# Fitting a Nanobody to a Helical Surface Rich in Leucine and Arginine

The target is a hemerythrin-like domain-containing protein from Pseudonocardiaceae. Hemerythrin-like domains are helical bundles that commonly hold a metal centre.

Target sequence: MTLGELAAVPTPDPGVRLSRERLWDEGTRPRAPHDPGGRGYTPRQQAAGRRLIEVHDLIRAELAQLRGLLADLESGVLGAAAARDRLHTLVLRRAGTPTGGYCQAFCRLVVLHHHREDTDVFPGLRRFDPRLGAVVDRLEAEHTALHGLVDRIDRVLVEQPLDPARLRAAVDLLTDALLSHLSYEEHELVEPLARLWG

The binder is a nanobody, a single antibody domain that makes contact mainly through three loops, CDR1 to CDR3.

Starting binder sequence: EVQLVESGGGLVQTGGSLRLSCTASGSISSFLIMGWYRQVPGTQYELVAGIYEEGYTIYEDSVKGRFTISRDNAKNTLYLQMNSLKPEDTGMYYCAGLDESTMFLSWGQGTQVTVSS

Here is the predicted structure of the unmutated complex.
């Protein structure tokens, strides 16, 4: 069996901060021991490691779309009612779907991804490698803060009249926090997930 | 397990059009979002376009206004209409679907798109 390097390289946080506000202190993030690369990874392990980044790249694309919607609203291409409708329309089209906020309908991928992580993936990681406990605790706390920010965006979206500057401020903060969170998670979890799922 | 099979790739001149299709072996309504990814030579995979079951669409900036993603749930098929093609659009195009229950992507095997100058 030929062992190789992990092909899945964590996506770096670009480091650009659009908001003066912070949801958390990035300097307090715990780190767990990592394999220094003394053994390789099987093709199955390499594929398993890519899964996290694949979903995260979809989340990054969704975030870019939200930022585009905001730009359209700010330029006048899109009115407030149309912006709200685009963010909300999914809730009203499915039986049994909870009545959600505007951003929650648009950000559904992020919410479901975090839910699966918190309920399935993270418990598995704690059992697999207890040294990941502090990292998993921090990631769960960051999920809670991010979901609070989604709620804040929803509150801004229901204001009459809609204040584009307040929406911009909240979306800029979400951009900073979410991109930083995804990169931190990838740096800490791609290797353990390759081993756990591979 | 739902299998995804792409078709419609080929060679086309700059400014031309292609329509990619992705046919599923089962219901595509089990996917939260379906999309097209590409690997341009010398680059990593990038999302080109995505579409939720409910109709929201996501496009990479360089293809906005030129590409249109759509789905036909009755035919279990995802489409990508590509207009005003540029040599930079050359690459292997993959259909993918995010399984709502697992939150993992299922991938097709890809179809080559080559845009000649």
């Amino acid at each position: 069996m030929t062992l190789g390097e992990l092909a899945a390289v964590p996506t770096p946080d670009p480091g650009v901060r659009l908001s003066r506000e912070r949801l958390w202190d990035e300097g307090t993030r715990p780190r767990a021991p990592h394999d220094p690369g003394g053994r390789g990874y099987t093709p199955r392990q390499q594929a398993a490691g890519r899964r996290l980044i694949e979903v995260h790249d979809l989340i990054r694309a969704e975030l870019a779309q939200l930022r585009g919607l905001l730009a359209d609203l700010e330029s006048g291409v899109l009115g407030a009612a149309a912006a709200r409708d685009r963010l909300h329309t999914l809730v009203l089209r499915r039986a049994g779907t909870p009545t959600g906020g505007y951003c929650q309908a648009f950000c559904r991928l992020v919410v479901l991804h975090h839910h699966r992580e918190d309920t399935d993936v993270f418990p598995g990681l704690r059992r697999f490698d207890p040294r990941l406990g502090a990292v998993v605790d921090r990631l769960e706390a960051e999920h809670t803060a991010l979901h609070g920010l989604v709620d804040r965006i929803d509150r801004v979206l229901v204001e009459q009249p809609l204040d584009p500057a307040r929406l911009r401020a909240a979306v800029d903060l979400l951009t900073d926090a979410l991109l930083s969170h995804l990169s931190y998670e990838e740096h800490e979890l791609v290797e353990p997930l390759a081993r756990l799922w591979g | 397990e739902v299998q995804l099979v792409e078709s419609g790739g080929g060679l086309v001149q700059t400014g031309g059009s292609l329509r990619l299709s992705c046919t599923a072996s089962g219901s595509i309504s089990s996917f939260l979002i379906m999309g097209w990814y590409r690997q341009v030579p010398g680059t990593q995979y990038e999302l080109v376009a995505g579409i939720y079951e409910e109709g929201y669409t996501i496009y990479e900036d360089s293809v906005k206004g030129r590409f249109t993603i759509s789905r036909d749930n009755a035919k279990n098929t995802l489409y990508l209409q590509m207009n005003s093609l540029k040599p930079e659009d050359t690459g292997m195009y993959y259909c993918a679907g995010l399984d709502e229950s697992t939150m993992f992507l299922s991938w097709g095997q890809g179809t080559q798109v080559t845009v000649s100058s």

Residues are numbered sequentially along each chain. The structures and the effects on binding are a prediction model's plausible guesses; none was measured.

The site lies on the target's helices. Its greasy centre is formed by L58, L109 and L112, with V55 nearby. Around it stand the arginines R51, R86, R108 and R116, the acids E54 and E62, and W197. In the starting design, binder residues L32 and I33 (CDR1) covered the leucines, and Y52 (CDR2) hydrogen-bonded to E62. E54 (CDR2) and E100 (CDR3) formed salt bridges with R108. M103 and F104 (CDR3) reached L112, H113 and R116, and R51 and W197, respectively.

In each round, mutations were made to the best design so far, the current lead.

## Round 1: I33M + Y52R

I33M in CDR1 and Y52R in CDR2 were made together, and the pair ranked far higher than the starting design, becoming the current lead. M33 still covered target L58 and now also reached E62. R52 gave up tyrosine's hydrogen bond to E62 for one to the backbone of A105, although it sat near the like-charged R108. Methionine's longer, flexible chain may have helped, but the pair does not show which mutation mattered.

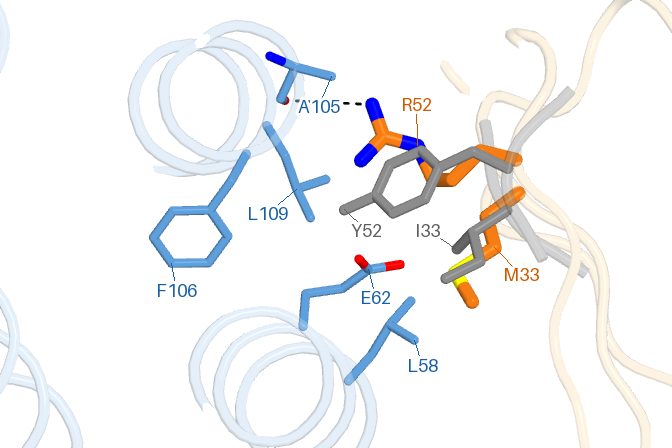
I33M and Y52R, with the old side chains gray, the new ones orange and target residues L58, E62, A105, F106 and L109 blue. These views use one predicted model apiece and draw its polar contacts as dashes; a bond that most other predictions lack is treated as absent in the text.

## Round 2: R52Y

R52Y put the original tyrosine back in CDR2 while keeping M33. Computed binding went down, so R52 stayed. Y52 recovered its hydrogen bond to target E62, still touched A105 and removed the positive charge near R108. On paper that looks like a fair trade, and the contacts do not explain the loss. The result does suggest that arginine contributed to the gain in round 1.

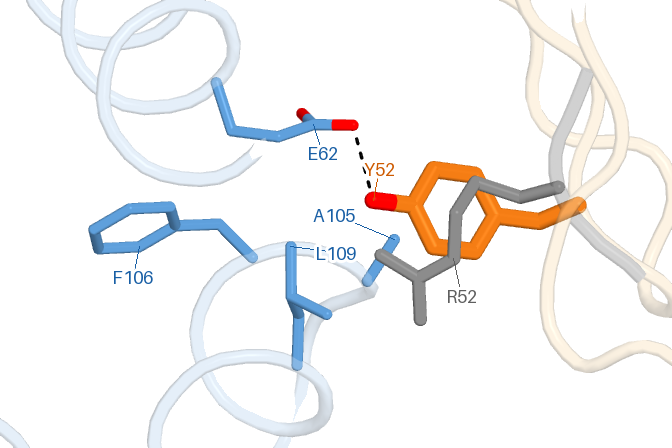
R52Y beside target residues E62, A105, F106 and L109.

## Round 3: E100I

E100I, a single mutation in CDR3, was predicted to bind far worse and was dropped. E100 had touched target R108 only lightly, and with isoleucine the model no longer placed the loop reliably. A likely reason is that a greasy side chain offers a charged arginine no polar partner.

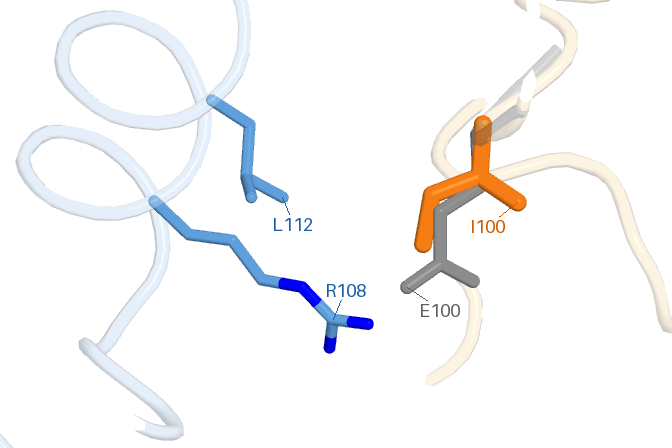
E100I beside target residues R108 and L112.

## Round 4: E53Q + T57N

With E53Q and T57N introduced together in CDR2, the design ranked far lower than the current lead, which was kept. E53 had formed a salt bridge with target R108, and the backbone of T57 a hydrogen bond with Q65. Neither replacement held a lasting contact. Glutamine is neutral, so losing the charge opposite R108 is a plausible cause, though T57N may share the blame.

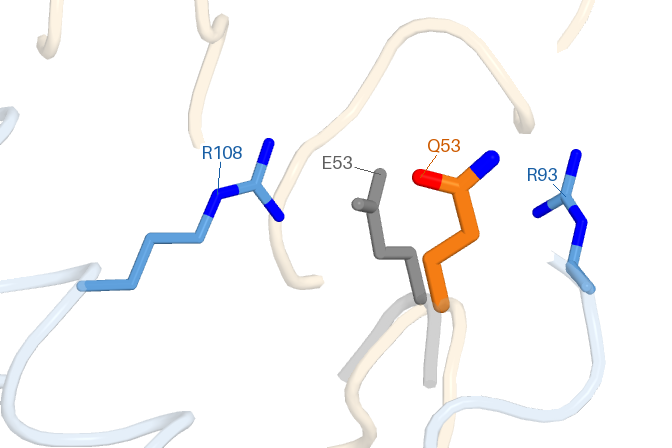
E53Q beside target residues R93 and R108.

## Round 5: E54L + T57Y

Two more CDR2 mutations, E54L and T57Y, sent computed binding down sharply, and neither was kept. The backbone of E54 had hydrogen-bonded to target R93, and that of T57 to Q65; both contacts vanished. The binder also settled differently, and E53 lost its salt bridge with R108. Leucine removes a negative charge from an arginine-rich area, which may have hurt, but the two mutations cannot be separated.

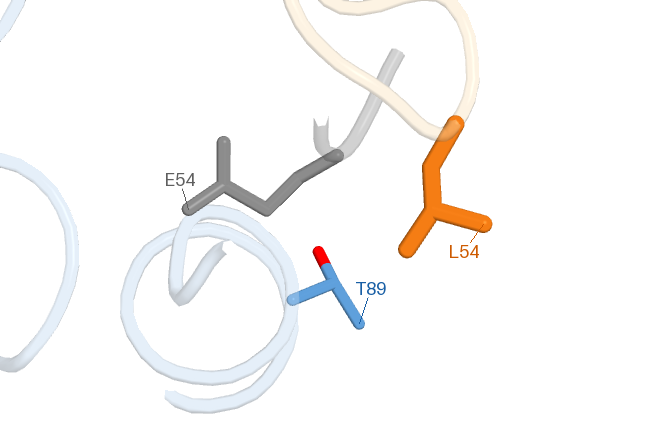
E54L near target residue T89, with the old binder laid onto the new pose.

## Round 6: L32I + G55T

L32I in CDR1 was paired with G55T in CDR2. The result ranked far lower, and the lead stood. I32 packed against target L112 more firmly than L32 had, so that contact does not explain the drop. G55 had only grazed R93, and T55 held nothing, while the whole binder shifted. Glycine is unusually flexible, and replacing it may have strained the loop.

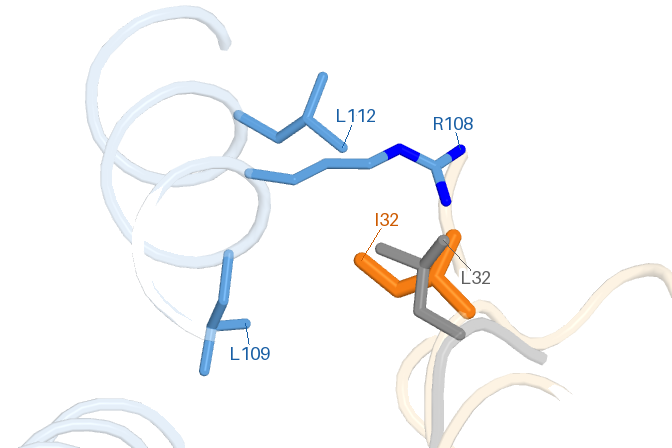
L32I beside target residues R108, L109 and L112.

## Round 7: R52Y + Y56R

R52Y returned, this time with Y56R, also in CDR2. The pair was predicted to bind worse than the lead and was set aside. Y56 had lain against target L90, G101, Y102 and A105; R56 instead formed a salt bridge with E62, which Y52 also contacted, and the binder moved. Arginine gave up an aromatic surface for a charge, perhaps a poor exchange. However, R52Y had already ranked lower alone, so Y56R cannot be judged.

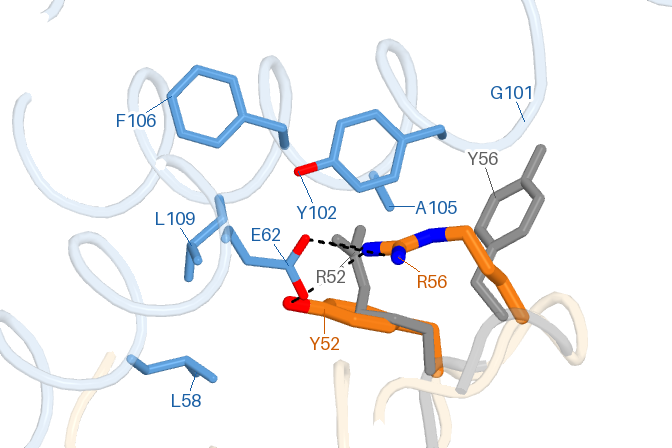
R52Y and Y56R beside target residues L58, E62, G101, Y102, A105, F106 and L109.

## Round 8: I58K + M103H

I58K in CDR2 and M103H in CDR3 came together, and computed binding fell far below the lead's, so both were discarded. I58 had covered target A61 and Q65, while M103 lay against L112, H113 and R116. The model could not settle on how the variant binds, leaving no new contacts to compare. Replacing greasy methionine with a more polar ring beside L112 may have cost something.

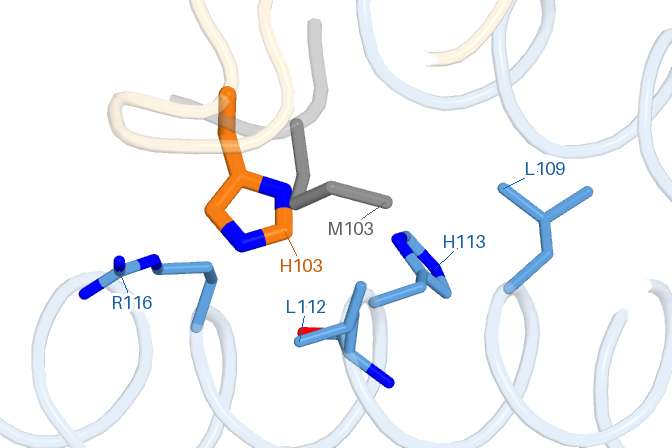
M103H beside target residues L109, L112, H113 and R116, with the variant laid onto the earlier design's pose.

## Round 9: M103Q + L105T

M103Q and L105T changed two CDR3 residues at once. The design ranked far lower and was not carried forward. In the lead, M103 lay along target L112, H113 and R116, and L105 covered E54. The variant had no dependable predicted placement. Both replacements are more polar than the originals, which probably suits a greasy contact less, but their shares are unknown.

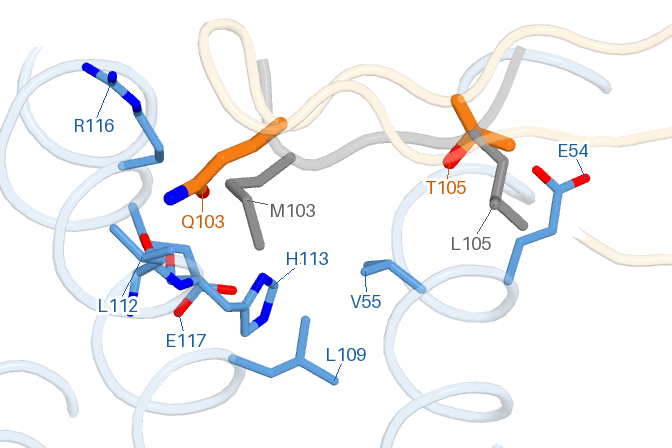
M103Q and L105T beside target residues E54, V55, L109, L112, H113, R116 and E117, with the variant laid onto the earlier design's pose.

## Round 10: I58R

I58R, alone in CDR2, ranked lower than the current lead, which still carried R52, and was rejected. R58 kept the contacts with target A61 and Q65, and added a salt bridge with E62 and a hydrogen bond to the backbone of A61. The contacts therefore look richer, not poorer. One possible reason is that a second arginine put too much positive charge into CDR2.

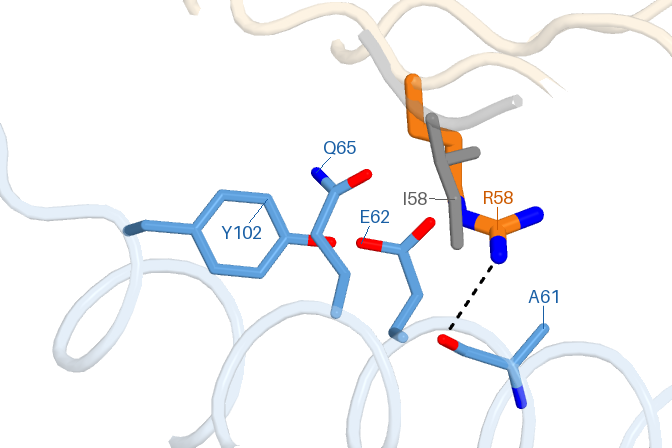
I58R beside target residues A61, E62, Q65 and Y102.

## Round 11: G55L + S101T

G55L in CDR2 joined S101T in CDR3, and the pair was predicted to bind far worse, leaving the lead in place. L55 found no lasting partner, and T101 only brushed target R116 and D120. Elsewhere, E53 lost its salt bridge with R108 and I58 its contact with A61. Leucine is much bulkier than glycine and may have disturbed the loop, though S101T was never tested alone.

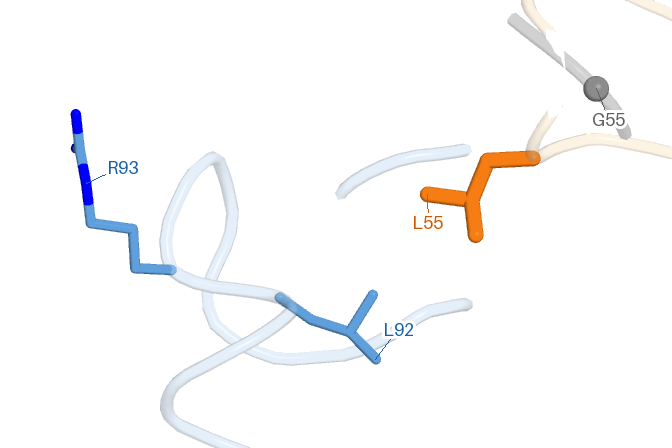
G55L beside target residues L92 and R93.

## Round 12: L98I + S101T

S101T appeared again, now with L98I, also in CDR3. This design too ranked far lower and was abandoned. L98 had packed against target L58, and S101 had skimmed R116; the variant's placement was too uncertain to read. Isoleucine is as greasy as leucine but differently shaped, so fit may be the issue. S101T is equally suspect.

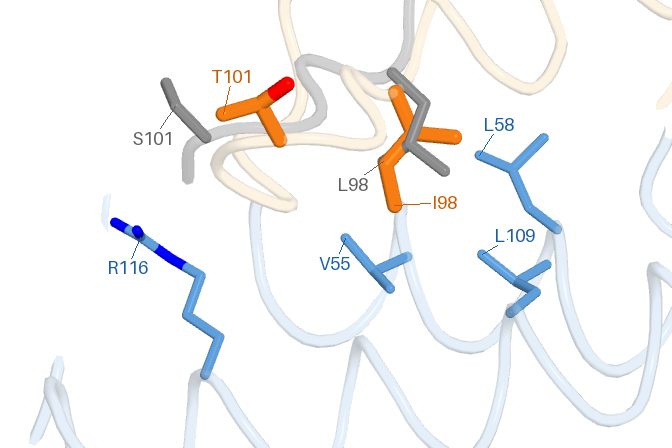
L98I and S101T beside target residues V55, L58, L109 and R116.

## Round 13: R52Y + L105F

R52Y came back once more, alongside L105F in CDR3. Computed binding went up, and the pair became the current lead. F105 kept leucine's contact with target E54 and added V55 and L58, while Y52 hydrogen-bonded to E62. T57 lost its backbone hydrogen bond to Q65, but Y59 gained one. R52Y had ranked lower alone, so the larger aromatic ring of F105 is the likelier source of the gain, unless the two work only together.

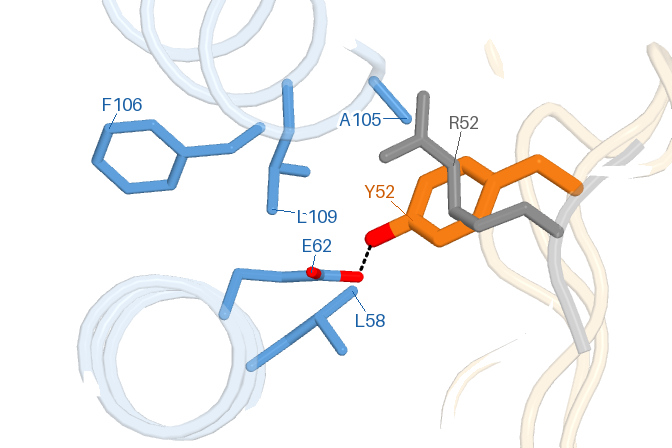
R52Y beside target residues L58, E62, A105, F106 and L109.

## Round 14: S101D + F104L

In CDR3, S101D and F104L were made together and ranked lower than the new lead, so neither was adopted. L104 still touched target R51 and W197, and D101 made the same slight contact with R116 as serine had. The contact partners do not explain the drop. Leucine lacks phenylalanine's aromatic ring, which may matter beside W197, but S101D could also be responsible.

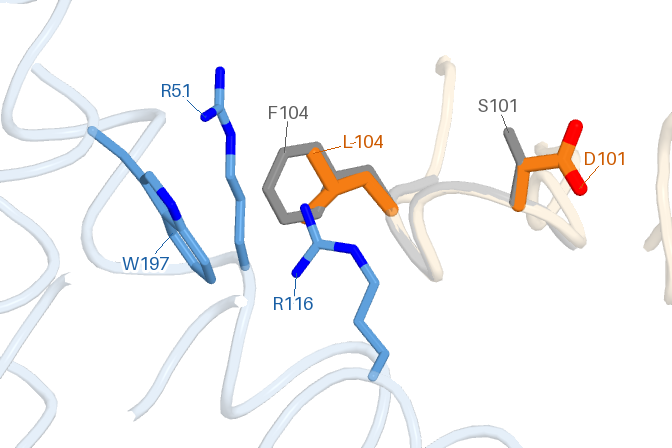
S101D and F104L beside target residues R51, R116 and W197.

## Round 15: I58R

I58R was tried again, now in a lead carrying Y52 and F105. This time it was predicted to bind better and was carried forward. R58 formed a salt bridge with target E62 and lay against Q65, while Y56 lost its hydrogen bond to E62. The same salt bridge had appeared in round 10, so it cannot be the whole story. With R52 gone, CDR2 may have had room for one positive charge.

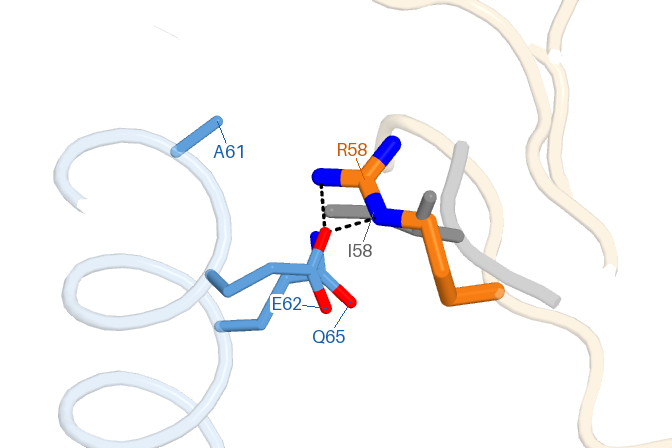
I58R beside target residues A61, E62 and Q65.

## Round 16: Y56H + E100Q

Y56H in CDR2 and E100Q in CDR3 left computed binding about level with the lead, which was retained. H56 kept contact with target A105 and added L90. Q100 replaced a salt bridge to R108 with a hydrogen bond, and E54 lost its own salt bridge to R108. Glutamine is still polar, which may be why it fared better than isoleucine had, though Y56H could have masked a cost.

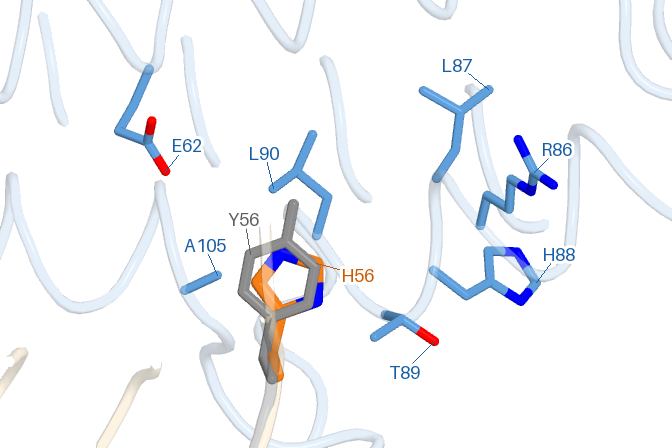
Y56H beside target residues E62, R86, L87, H88, T89, L90 and A105.

## Round 17: L32Q + F104Y

L32Q in CDR1 was combined with F104Y in CDR3, and the design ranked far lower than the lead and was dropped. L32 had covered target R108, L109 and L112; Q32 kept no lasting contact. Y104 left R51 and W197 for R116 as the binder shifted. Polar glutamine probably suits the leucines poorly, but the share of F104Y is unknown.

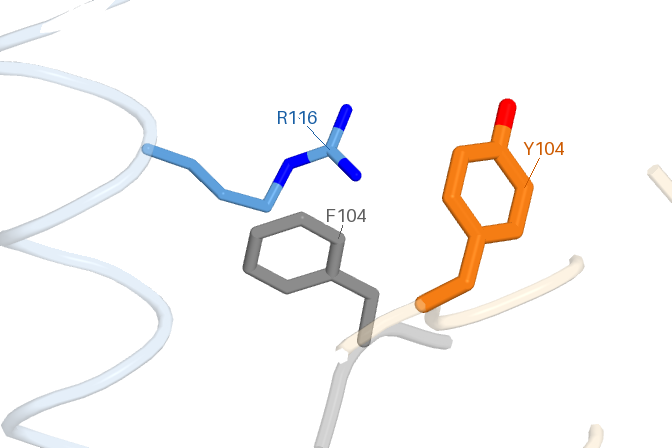
F104Y beside target residue R116, with the old binder laid onto the new pose.

## Round 18: L98Y + M103K

L98Y and M103K, both in CDR3, were predicted to bind far worse together and were not kept. L98 had lightly touched target V55, L58 and L109, and M103 had packed against L112, H113 and R116. The model gave no trustworthy placement for the variant. Lysine would bring a positive charge towards R116, a likely source of repulsion, while the larger tyrosine may also have fitted badly.

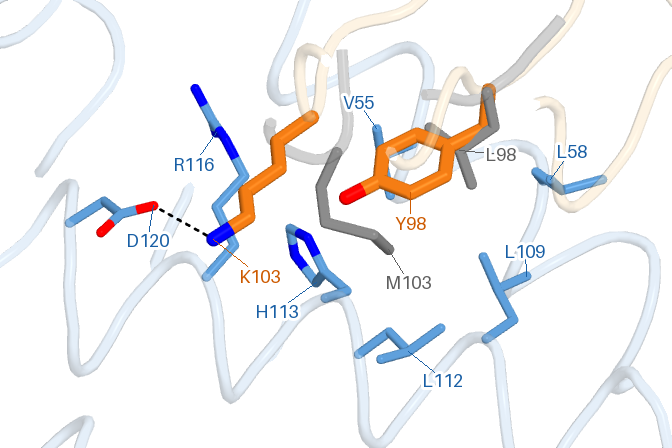
L98Y and M103K beside target residues V55, L58, L109, L112, H113, R116 and D120.

## The Best Design and What This Target Wants

The best design overall was the one from round 15. It differs from the starting binder by I33M, I58R and L105F, with the original Y52 restored, and it ranked far higher than the start.

Final binder sequence: EVQLVESGGGLVQTGGSLRLSCTASGSISSFLMMGWYRQVPGTQYELVAGIYEEGYTRYEDSVKGRFTISRDNAKNTLYLQMNSLKPEDTGMYYCAGLDESTMFFSWGQGTQVTVSS

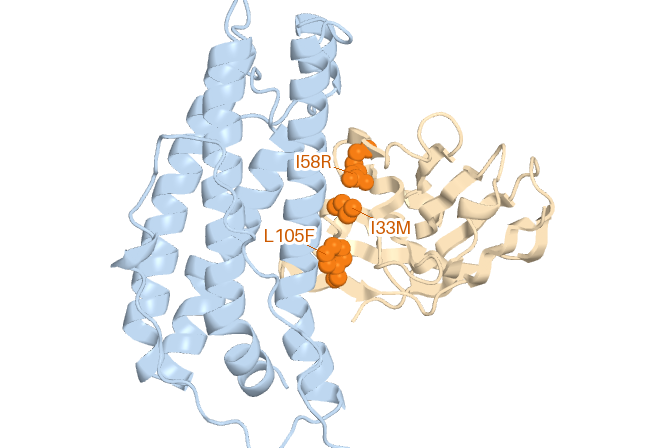
The whole final complex, with the target pale blue, the binder pale orange and the side chains that differ from the start shown as orange spheres.

The predictions favor a greasy core ringed by charge. Over target V55, L58, L109 and L112, they favor leucine at binder positions 32 and 98, methionine at 33 and 103, and phenylalanine at 105. Histidine, glutamine and lysine at 103 all came with large losses, though always beside another mutation. Phenylalanine at 104 suits R51 and W197; leucine and tyrosine there both belonged to losing pairs.

Facing R108, the binder wants acids at 53 and 54 and a polar residue at 100. Isoleucine at 100 was clearly disfavored on its own, while glutamine passed without visible cost in a pair. Facing E62, arginine at 58 is favored alongside Y52 and F105, but not in the earlier lead with R52 and L105. Position 52 depends on its surroundings in the same way.

The predictions advise against polar replacements in the greasy core, lysine near R116 and the loss of acids facing R108. Replacing G55 also looks risky, as does altering S101, but neither was tested alone. Finally, a new salt bridge does not guarantee a better prediction: R58 made one with E62 both when it ranked lower and when it ranked higher.